User: The target is an autophagy-related protein from Mesangiospermae.

Target sequence: MFFCEWLLRYLSRFCLLSKFFILISEKRQAEASRIREKYPDRIPVIVEKAERSAIPDIDKKKYLVPADLTVGQFVYVIRKRINLSAEKAIFMFVNNTLPPTASMMSTIYEAHRDEDGYLYMMYNGENTFGSSYDDMLVD

Starting binder sequence: SPKMEEIENRLAKIMVRLYSLGEQNPEFSFEKEMKEIYGENPNPLKGVIENLIELAERFLKKVKDPEDRKELIEIIEELKELLKEVQ

Predicted structure:
Amino acid sequence: MFFCEWLLRYLSRFCLLSKFFILISEKRQAEASRIREKYPDRIPVIVEKAERSAIPDIDKKKYLVPADLTVGQFVYVIRKRINLSAEKAIFMFVNNTLPPTASMMSTIYEAHRDEDGYLYMMYNGENTFGSSYDDMLVD
Amino acid sequence: SPKMEEIENRLAKIMVRLYSLGEQNPEFSFEKEMKEIYGENPNPLKGVIENLIELAERFLKKVKDPEDRKELIEIIEELKELLKEVQ
């Protein structure tokens, strides 16, 4: 489940962090349950930009994707959504790893769905998720 | 205290509703707007409630969907009630 560092600090400062997490998780779980019941051939996905990434922000974060859509096809959908220039790279991560582009979204969903019933994916212009932050090191 | 816990629970529910409205309306960001509003507000829960009222009013100026507008109006009224309880 993705939330930016500022929001986490804000909620923590006012002692609202655990209450917010419990309630938003319950809300998302109810949503995903209704989606899966109404649209059983669709995968509910939440997409976020990697924090501190220079790649463009996305204006729509929630998607219902066909179960047989490939990861590569979904990456193309996200490229179009953020108006990314054709020469620029985009990397889509699930649980800190790059899923195979030929995999079906249903396969990724069954392996990596969150307890709340959503599949969480993160995009970055660099293949650096889980890599060190070398440019942030102080000698 | 039981009363403070109840106030915190009500506030957290409202925050989730506002956050979700931000997700439904992609021209708005809960985090971005709250950063602009938060600034130098030193007061604990009173400050949070006042910030959320300002946030909800900003959403209401731009959101067109009738159901979302109805939800925002309800949220603002609930926040004003909470504000009276913490003053």
């Amino acid at each position: 489940m993705f939330f930016c560092e500022w929001l986490l600090r804000y909620l923590s400062r006012f002692c609202l962090l655990s209450k917010f997490f419990i309630l938003i998780s319950e809300k998302r779980q109810a949503e995903a349950s209704r989606i899966r019941e109404k649209y059983p051939d669709r995968i509910p996905v939440i997409v976020e930009k990697a924090e501190r990434s220079a790649i463009p922000d996305i204006d729509k974060k929630k998607y219902l994707v066909p179960a047989d859509l490939t990861v590569g096809q979904f990456v193309y959908v996200i490229r179009k959504r953020i108006n990314l220039s054709a020469e620029k790279a985009i990397f889509m991560f699930v649980n800190n790893t790059l899923p195979p582009t030929a995999s079906m979204m249903s396969t990724i969903y069954e392996a990596h769905r969150d307890e709340d019933g959503y599949l969480y994916m993160m995009y970055n212009g660099e293949n650096t998720f889980g890599s060190s932050y070398d440019d942030m090191l102080v000698d | 205290s039981p009363k403070m816990e109840e106030i915190e629970n009500r506030l957290a529910k409202i925050m989730v509703r506002l956050y979700s409205l931000g997700e439904q309306n992609p021209e708005f960001s809960f985090e971005k707007e709250m950063k602009e509003i938060y600034g130098e507000n030193p007061n604990p829960l009173k400050g949070v409630i006042e910030n959320l009222i300002e946030l909800a009013e900003r959403f209401l100026k731009k959101v067109k969907d009738p159901e979302d507008r109805k939800e925002l109006i309800e949220i603002i009224e609930e926040l004003k009630e909470l504000l009276k309880e913490v003053q």

All structures and binding effects here are predicted from computer-generated interfaces, not measured.

The first candidate mutates the binder with Glu5→Gln, Ala12→Arg, Tyr19→Glu and Ser20→Pro. On the target, Glu5 and Ala12 meet Lys19, Tyr19 meets Phe3, Leu7 and Phe20, and Ser20 meets Lys27. Does this sacrifice binding strength?

Expert: Yes, much predicted strength is sacrificed, and no reliable pose emerges. Proline probably disrupts the first helix, while glutamate puts charge against a greasy surface. The starting design remains the reference.

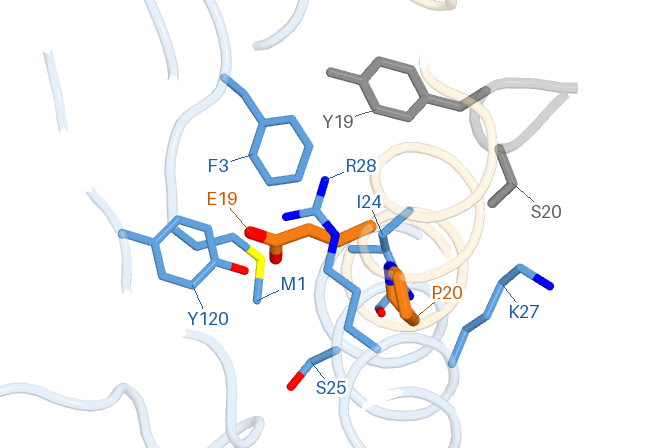
Tyr19→Glu and Ser20→Pro, overlaid on the reference pose near target Phe3, Ile24 and Lys27, with old side chains gray, new ones orange and target residues blue. Only one of the repeated predictions is pictured each time, with dashes for its possible hydrogen bonds; the text goes by what most predictions agree on, which may be fewer bonds.

User: Next are Leu11→Met, Val16→Pro and Glu23→Ala. Leu11 touches target Leu16, Val16 sits against target Phe20, Leu23 and Ile24, and Glu23 pairs with target Arg28 and Lys62. Gain, loss, or wash?

Expert: A large predicted loss, with placement uncertain. A mid-helix proline breaks backbone hydrogen bonding, and alanine cannot form salt bridges. Either could be responsible.

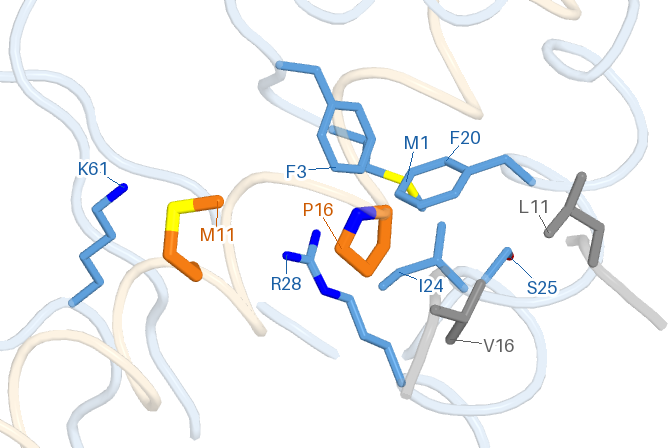
Val16→Pro and Leu11→Met, overlaid on the reference pose near target Phe20 and Ile24.

User: I need to at least match the reference. Do Glu8→Phe, Lys13→Leu, Val16→Trp and Met34→Leu clear that bar? In order, the old residues contact target Leu16 and Lys19; Leu23; Phe20, Leu23 and Ile24; and Trp6 and Tyr10.

Expert: No, the prediction falls far short and gives no dependable pose. Tryptophan may overcrowd valine's site, and Glu8's salt bridge to target Lys19 becomes impossible.

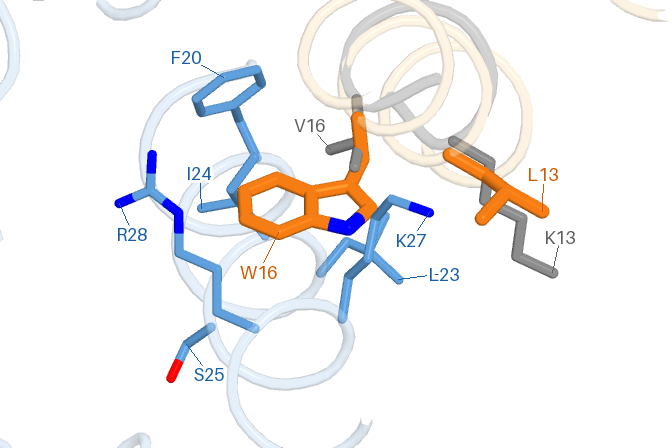
Val16→Trp and Lys13→Leu, overlaid on the reference pose near target Phe20, Leu23 and Ile24.

User: Met15 lies against target Tyr10, Leu11 and Phe20, beside the patch Tyr19 covers. With Met15→Phe and Tyr19→Asn, does the binder hold less or more avidly?

Expert: Less avidly, by prediction, and its position is unresolved. Small, polar asparagine probably covers that hydrophobic patch poorly, and a rigid ring may fit worse than flexible methionine.

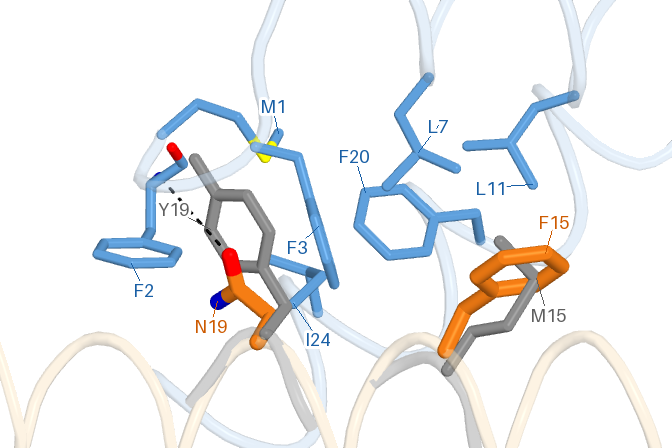
Tyr19→Asn and Met15→Phe near target Phe3, Leu11 and Phe20.

User: Indicate whether Lys13→Gly, Val16→Gln, Pro26→Lys and Asn43→Gln raise, lower or preserve binding. Lys13 and Val16 share target Leu23, Pro26 rests on target Asp59, and Asn43 grazes target Phe14.

Expert: They lower predicted binding and leave the pose unclear. Glycine tends to loosen helices, and glutamine brings a polar group to valine's nonpolar site.

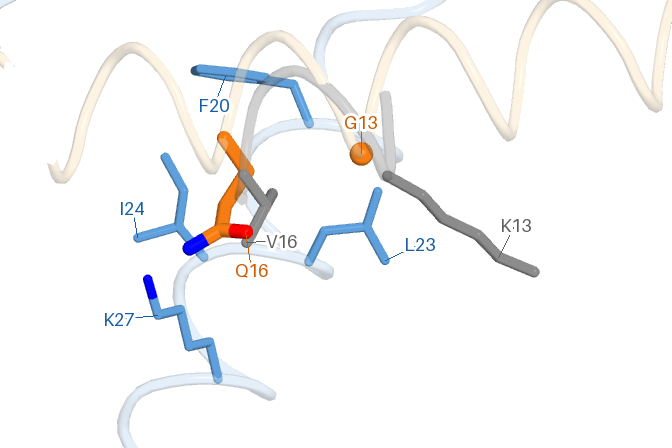
Val16→Gln and Lys13→Gly near target Phe20, Leu23 and Ile24.

User: Ser20 touches target Lys27, and Glu31 lies along target Cys4 and Leu7. Do Ser20→Ala and Glu31→Arg sacrifice strength?

Expert: Yes, the predicted drop is large, without a trustworthy pose. Reversing a charge may be unfavorable near the target's many lysines and arginines, though the alanine could also contribute.

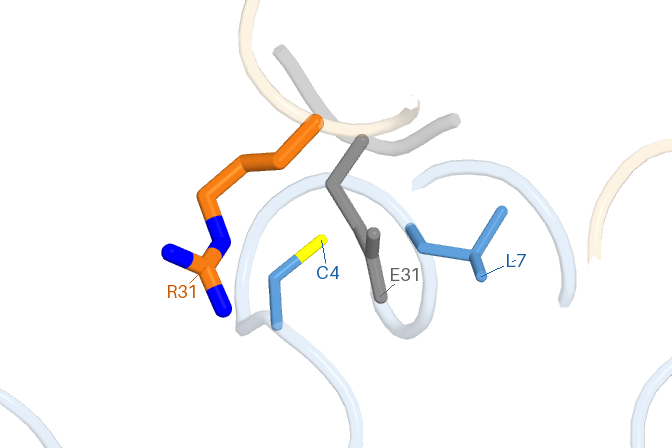
Glu31→Arg near target Cys4 and Leu7.

User: Quick check on Pro26→Tyr and Lys80→Arg. Pro26 contacts target Asp59 from a loop, while Lys80 has no lasting target contact. Gain, loss, or wash?

Expert: A large predicted gain, making this the reference. Tyr26 only brushes target Asp59, and Arg80 makes no stable contact. Elsewhere, binder Tyr19 reaches target Ile24, and binder Glu23 forms a backbone hydrogen bond with target Lys61, although it also nears the like-charged target Glu48. Replacing proline may let the neighboring helix settle better, but neither mutation is tested alone.

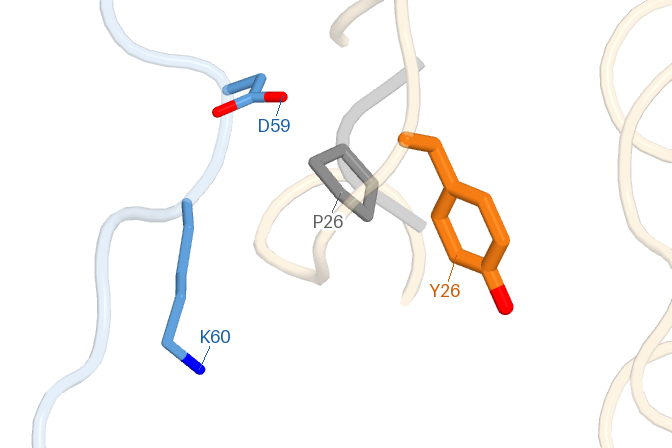
Pro26→Tyr beside target Asp59 and Lys60.

User: Gln24 skims target Asp59 and Lys60, Phe30 contacts target Leu7, and Pro44 contacts target Phe14. Do Gln24→Asn, Phe30→Ile and Pro44→Thr at least match the new reference?

Expert: No, they fall short in the prediction. Asn24 loses touch, Ile30 moves to target Trp6, and Thr44 only grazes target Phe14. Binder residues 42, 43 and 45 gain contacts, but these apparently do not offset losing Glu8's bridge to target Lys19 and Met15's contact with target Tyr10.

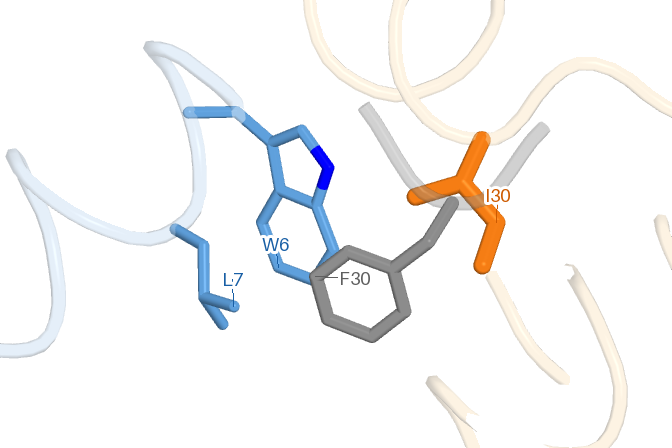
Phe30→Ile near target Trp6 and Leu7.

User: Consider Glu5→Trp, Asn25→Asp and Tyr38→Met. Glu5 bridges to target Lys19, and Asn25 hydrogen-bonds to target Arg81. Tyr38 lies against target Trp6, Tyr10 and Phe14 and hydrogen-bonds to its Arg13. Less or more avid?

Expert: Less avid, as modelled. Trp5 gives up the bridge, and Met38 keeps only target Trp6 and Tyr10. Asp25 pairs with target Arg81 and touches its Lys60, but sits near its negative Asp59. The lost interactions and that repulsion probably outweigh the new bridge.

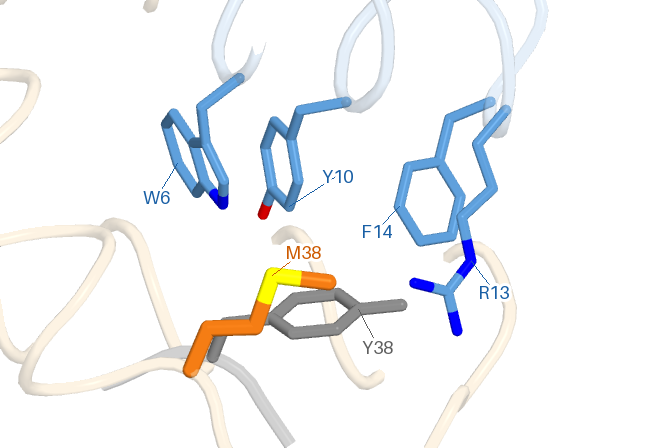
Tyr38→Met near target Trp6, Tyr10, Arg13 and Phe14.

User: Do Glu5→Val and Asn51→Ser raise, lower or preserve binding? Glu5 pairs with target Lys19, and Asn51 lightly touches target Tyr10.

Expert: They lower predicted binding sharply, and no pose is convincing. Valine lacks the charge and is a weaker helix former, which points tentatively to position 5.

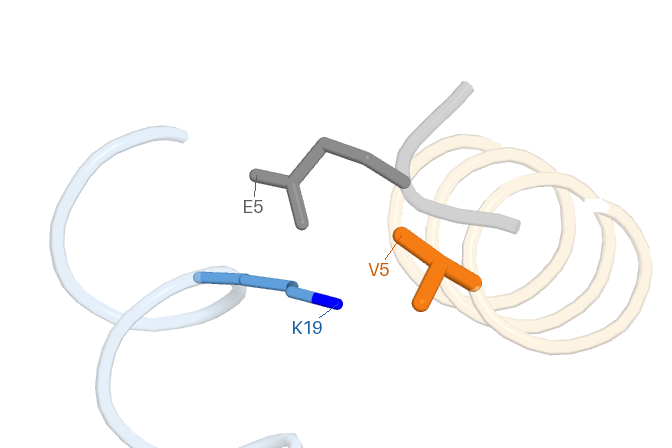
Glu5→Val beside target Lys19.

User: Do Tyr19→Trp, Met34→Trp and Val48→Asp sacrifice strength? On the target, Tyr19 covers Phe3, Leu7, Phe20 and Ile24, Met34 meets Trp6 and Tyr10, and Val48 meets Phe14.

Expert: Yes, a great deal in the prediction, and the binder shifts. Trp19 trades target Phe3 and Leu7 for Arg28. Trp34 keeps its partners and hydrogen-bonds to the backbone of target Tyr10, while Asp48 leaves target Phe14. Binder Glu8 loses its salt bridge too. Added bulk and a charge at a nonpolar site are plausible causes.

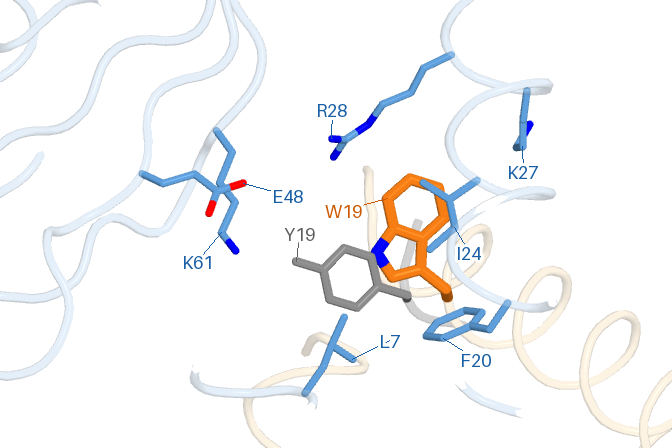
Tyr19→Trp near target Phe20, Ile24 and Arg28.

User: Now Glu5→Lys, Val16→Trp, Tyr19→Leu and Val48→Ala. Glu5 pairs with target Lys19, Val16 and Tyr19 share target Phe20 and Ile24, and Val48 touches target Phe14. Gain, loss, or wash?

Expert: A heavy predicted loss, with no credible placement. Lys5 would repel its former partner, and the other mutations reshape hydrophobic contacts that may depend on fit as much as greasiness.

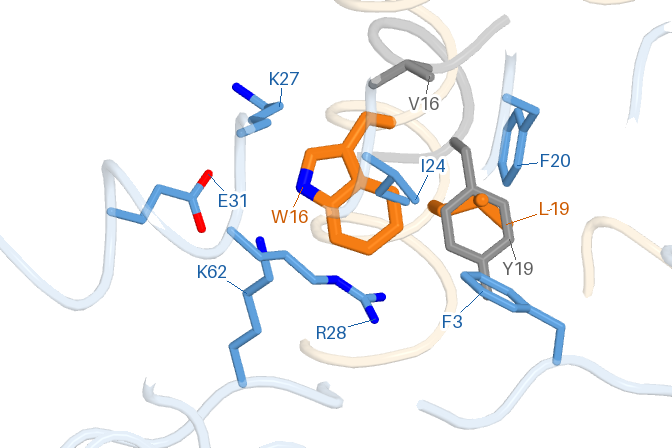
Tyr19→Leu and Val16→Trp, overlaid on the reference pose near target Phe3, Phe20 and Ile24.

User: Glu31 now bridges to target Lys61 besides touching its Cys4 and Leu7, and Lys35 rests on target Trp6. Do Glu31→Ala and Lys35→Arg meet the reference's standard?

Expert: No, they are predicted to fall far below it, with the pose in doubt. Lysine to arginine is conservative, so losing the acid is the likelier cause. Both candidates that replace Glu31 fare badly.

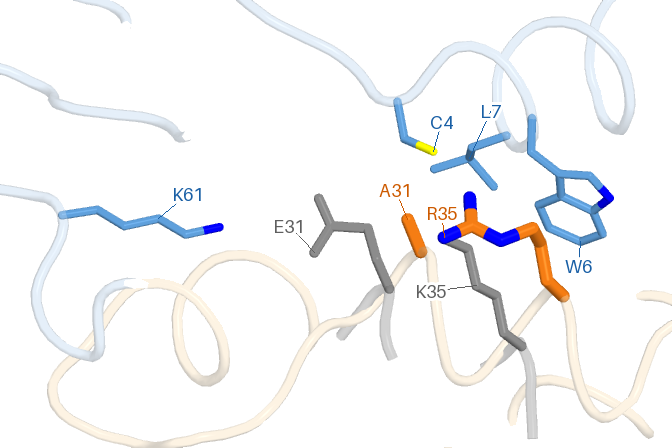
Glu31→Ala and Lys35→Arg near target Cys4, Trp6, Leu7 and Lys61.

User: Is binding less or more avid with Ser20→Pro, Gln24→Thr, Lys32→Ser and Val48→Ala? Ser20 meets target Lys27, Gln24 skims target Asp59 and Lys60, Lys32 has no regular partner, and Val48 meets target Phe14.

Expert: Far less avid, by prediction, and the arrangement is uncertain. Proline again threatens the first helix, and alanine offers less nonpolar surface than valine.

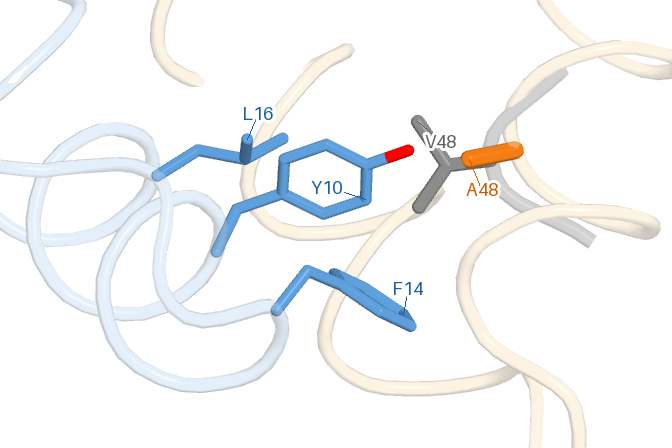
Val48→Ala, overlaid on the reference pose near target Tyr10, Phe14 and Leu16.

User: Indicate how Asn9→Asp, Phe28→Ser, Met34→Phe and Pro42→Ile affect binding. Asn9 touches target Lys19, Met34 touches target Trp6 and Tyr10, and the others have no consistent partner.

Expert: They raise predicted binding, and this becomes the reference. The pose shifts, with Phe34 now against target Phe20. Asp9 forms a salt bridge to target Lys19 as binder Glu8 loses its own. Ser28 brushes target Asp57 and Ile58, and Ile42 grazes target Arg13. The new charge pair and aromatic contact may both help, but their shares cannot be separated.

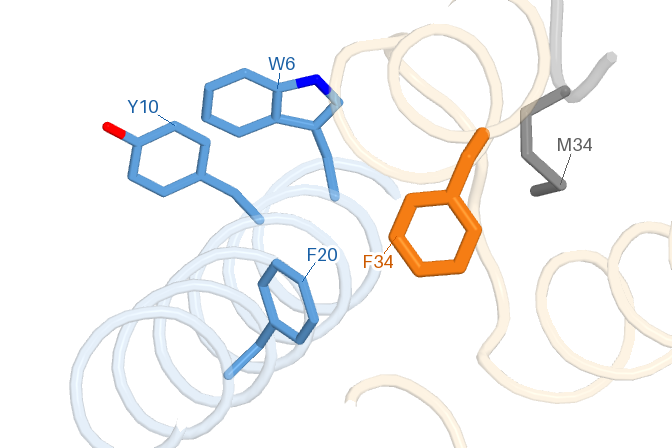
Met34→Phe with target Trp6, Tyr10 and Phe20.

User: In this pose, Tyr38 contacts target Leu17, Phe20 and Phe21, while Gly22 and Lys35 lack steady partners. Do Gly22→Met, Lys35→Phe and Tyr38→Ile sacrifice strength?

Expert: No, predicted strength improves, so this takes over as the reference. Phe35 settles against target Phe20 and Phe21, and Ile38 retains target Leu17 and Phe20. Together they probably cover this hydrophobic face better. Met22 makes no lasting contact, though it may stabilize its helix.

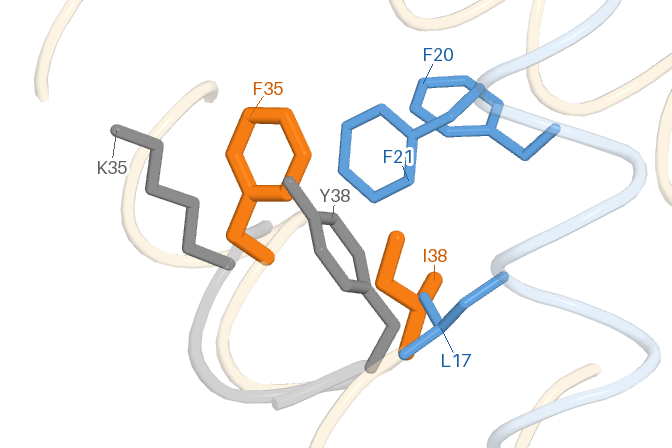
Tyr38→Ile and Lys35→Phe against target Leu17, Phe20 and Phe21.

User: Tyr26 now lies against target Asp59 and Lys60, and Asn41 grazes target Arg9 and Arg13. Tyr26→Gly and Asn41→Gly: gain, loss, or wash?

Expert: A predicted loss. Gly26 keeps only faint contact with target Asp59, and Gly41 skims target Arg9, Tyr10 and Arg13. Removing the ring likely costs packing, and glycines may make the loops too flexible.

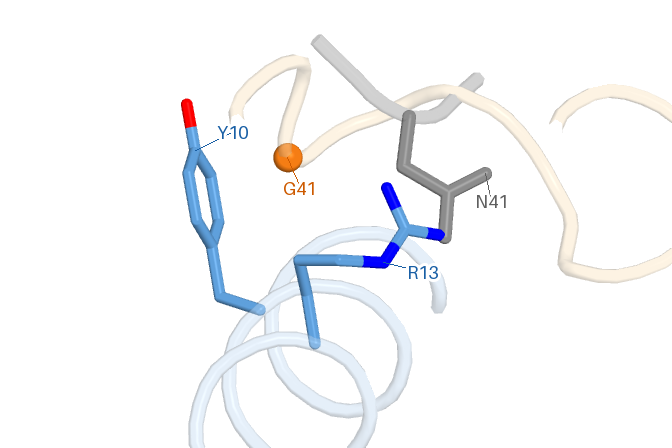
Asn41→Gly near target Tyr10 and Arg13, with the reference binder overlaid on the new pose.

User: Which design is best overall, and what does this target want?

Expert: The best carries Asn9→Asp, Gly22→Met, Pro26→Tyr, Phe28→Ser, Met34→Phe, Lys35→Phe, Tyr38→Ile, Pro42→Ile and Lys80→Arg. It is predicted to bind far better than the start, with a confidently modelled interface.

Its sequence: SPKMEEIEDRLAKIMVRLYSLMEQNYESSFEKEFFEIIGENINPLKGVIENLIELAERFLKKVKDPEDRKELIEIIEELRELLKEVQ

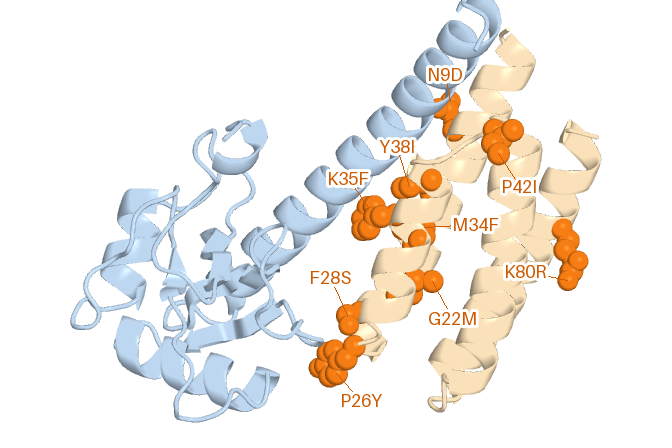
The whole final complex, with the target pale blue, the binder pale orange and side chains that differ from the start as orange spheres.

The predictions favor a hydrophobic core around target Phe20, extending over its Leu16, Leu17, Phe21, Leu23 and Ile24. The binder's first helix supplies Leu11, Met15, compact Val16 and aromatic Tyr19. Its second supplies the rings of Phe34 and Phe35 and branched Ile38.

Around that core, they favor acids facing the target's positive residues: binder Glu5 and Asp9 at Lys19, Glu23 at Arg28 and Lys62, and Glu31 at Lys61. Binder Lys32 pairs with target Asp57, and the ring of binder Tyr26 rests on target Asp59 and Lys60.

They disfavor proline in the first helix, removing the acids at binder positions 5, 23 or 31, and polar or oversized replacements for Val16 and Tyr19. Because every candidate combines mutations, these preferences for individual positions remain inferences.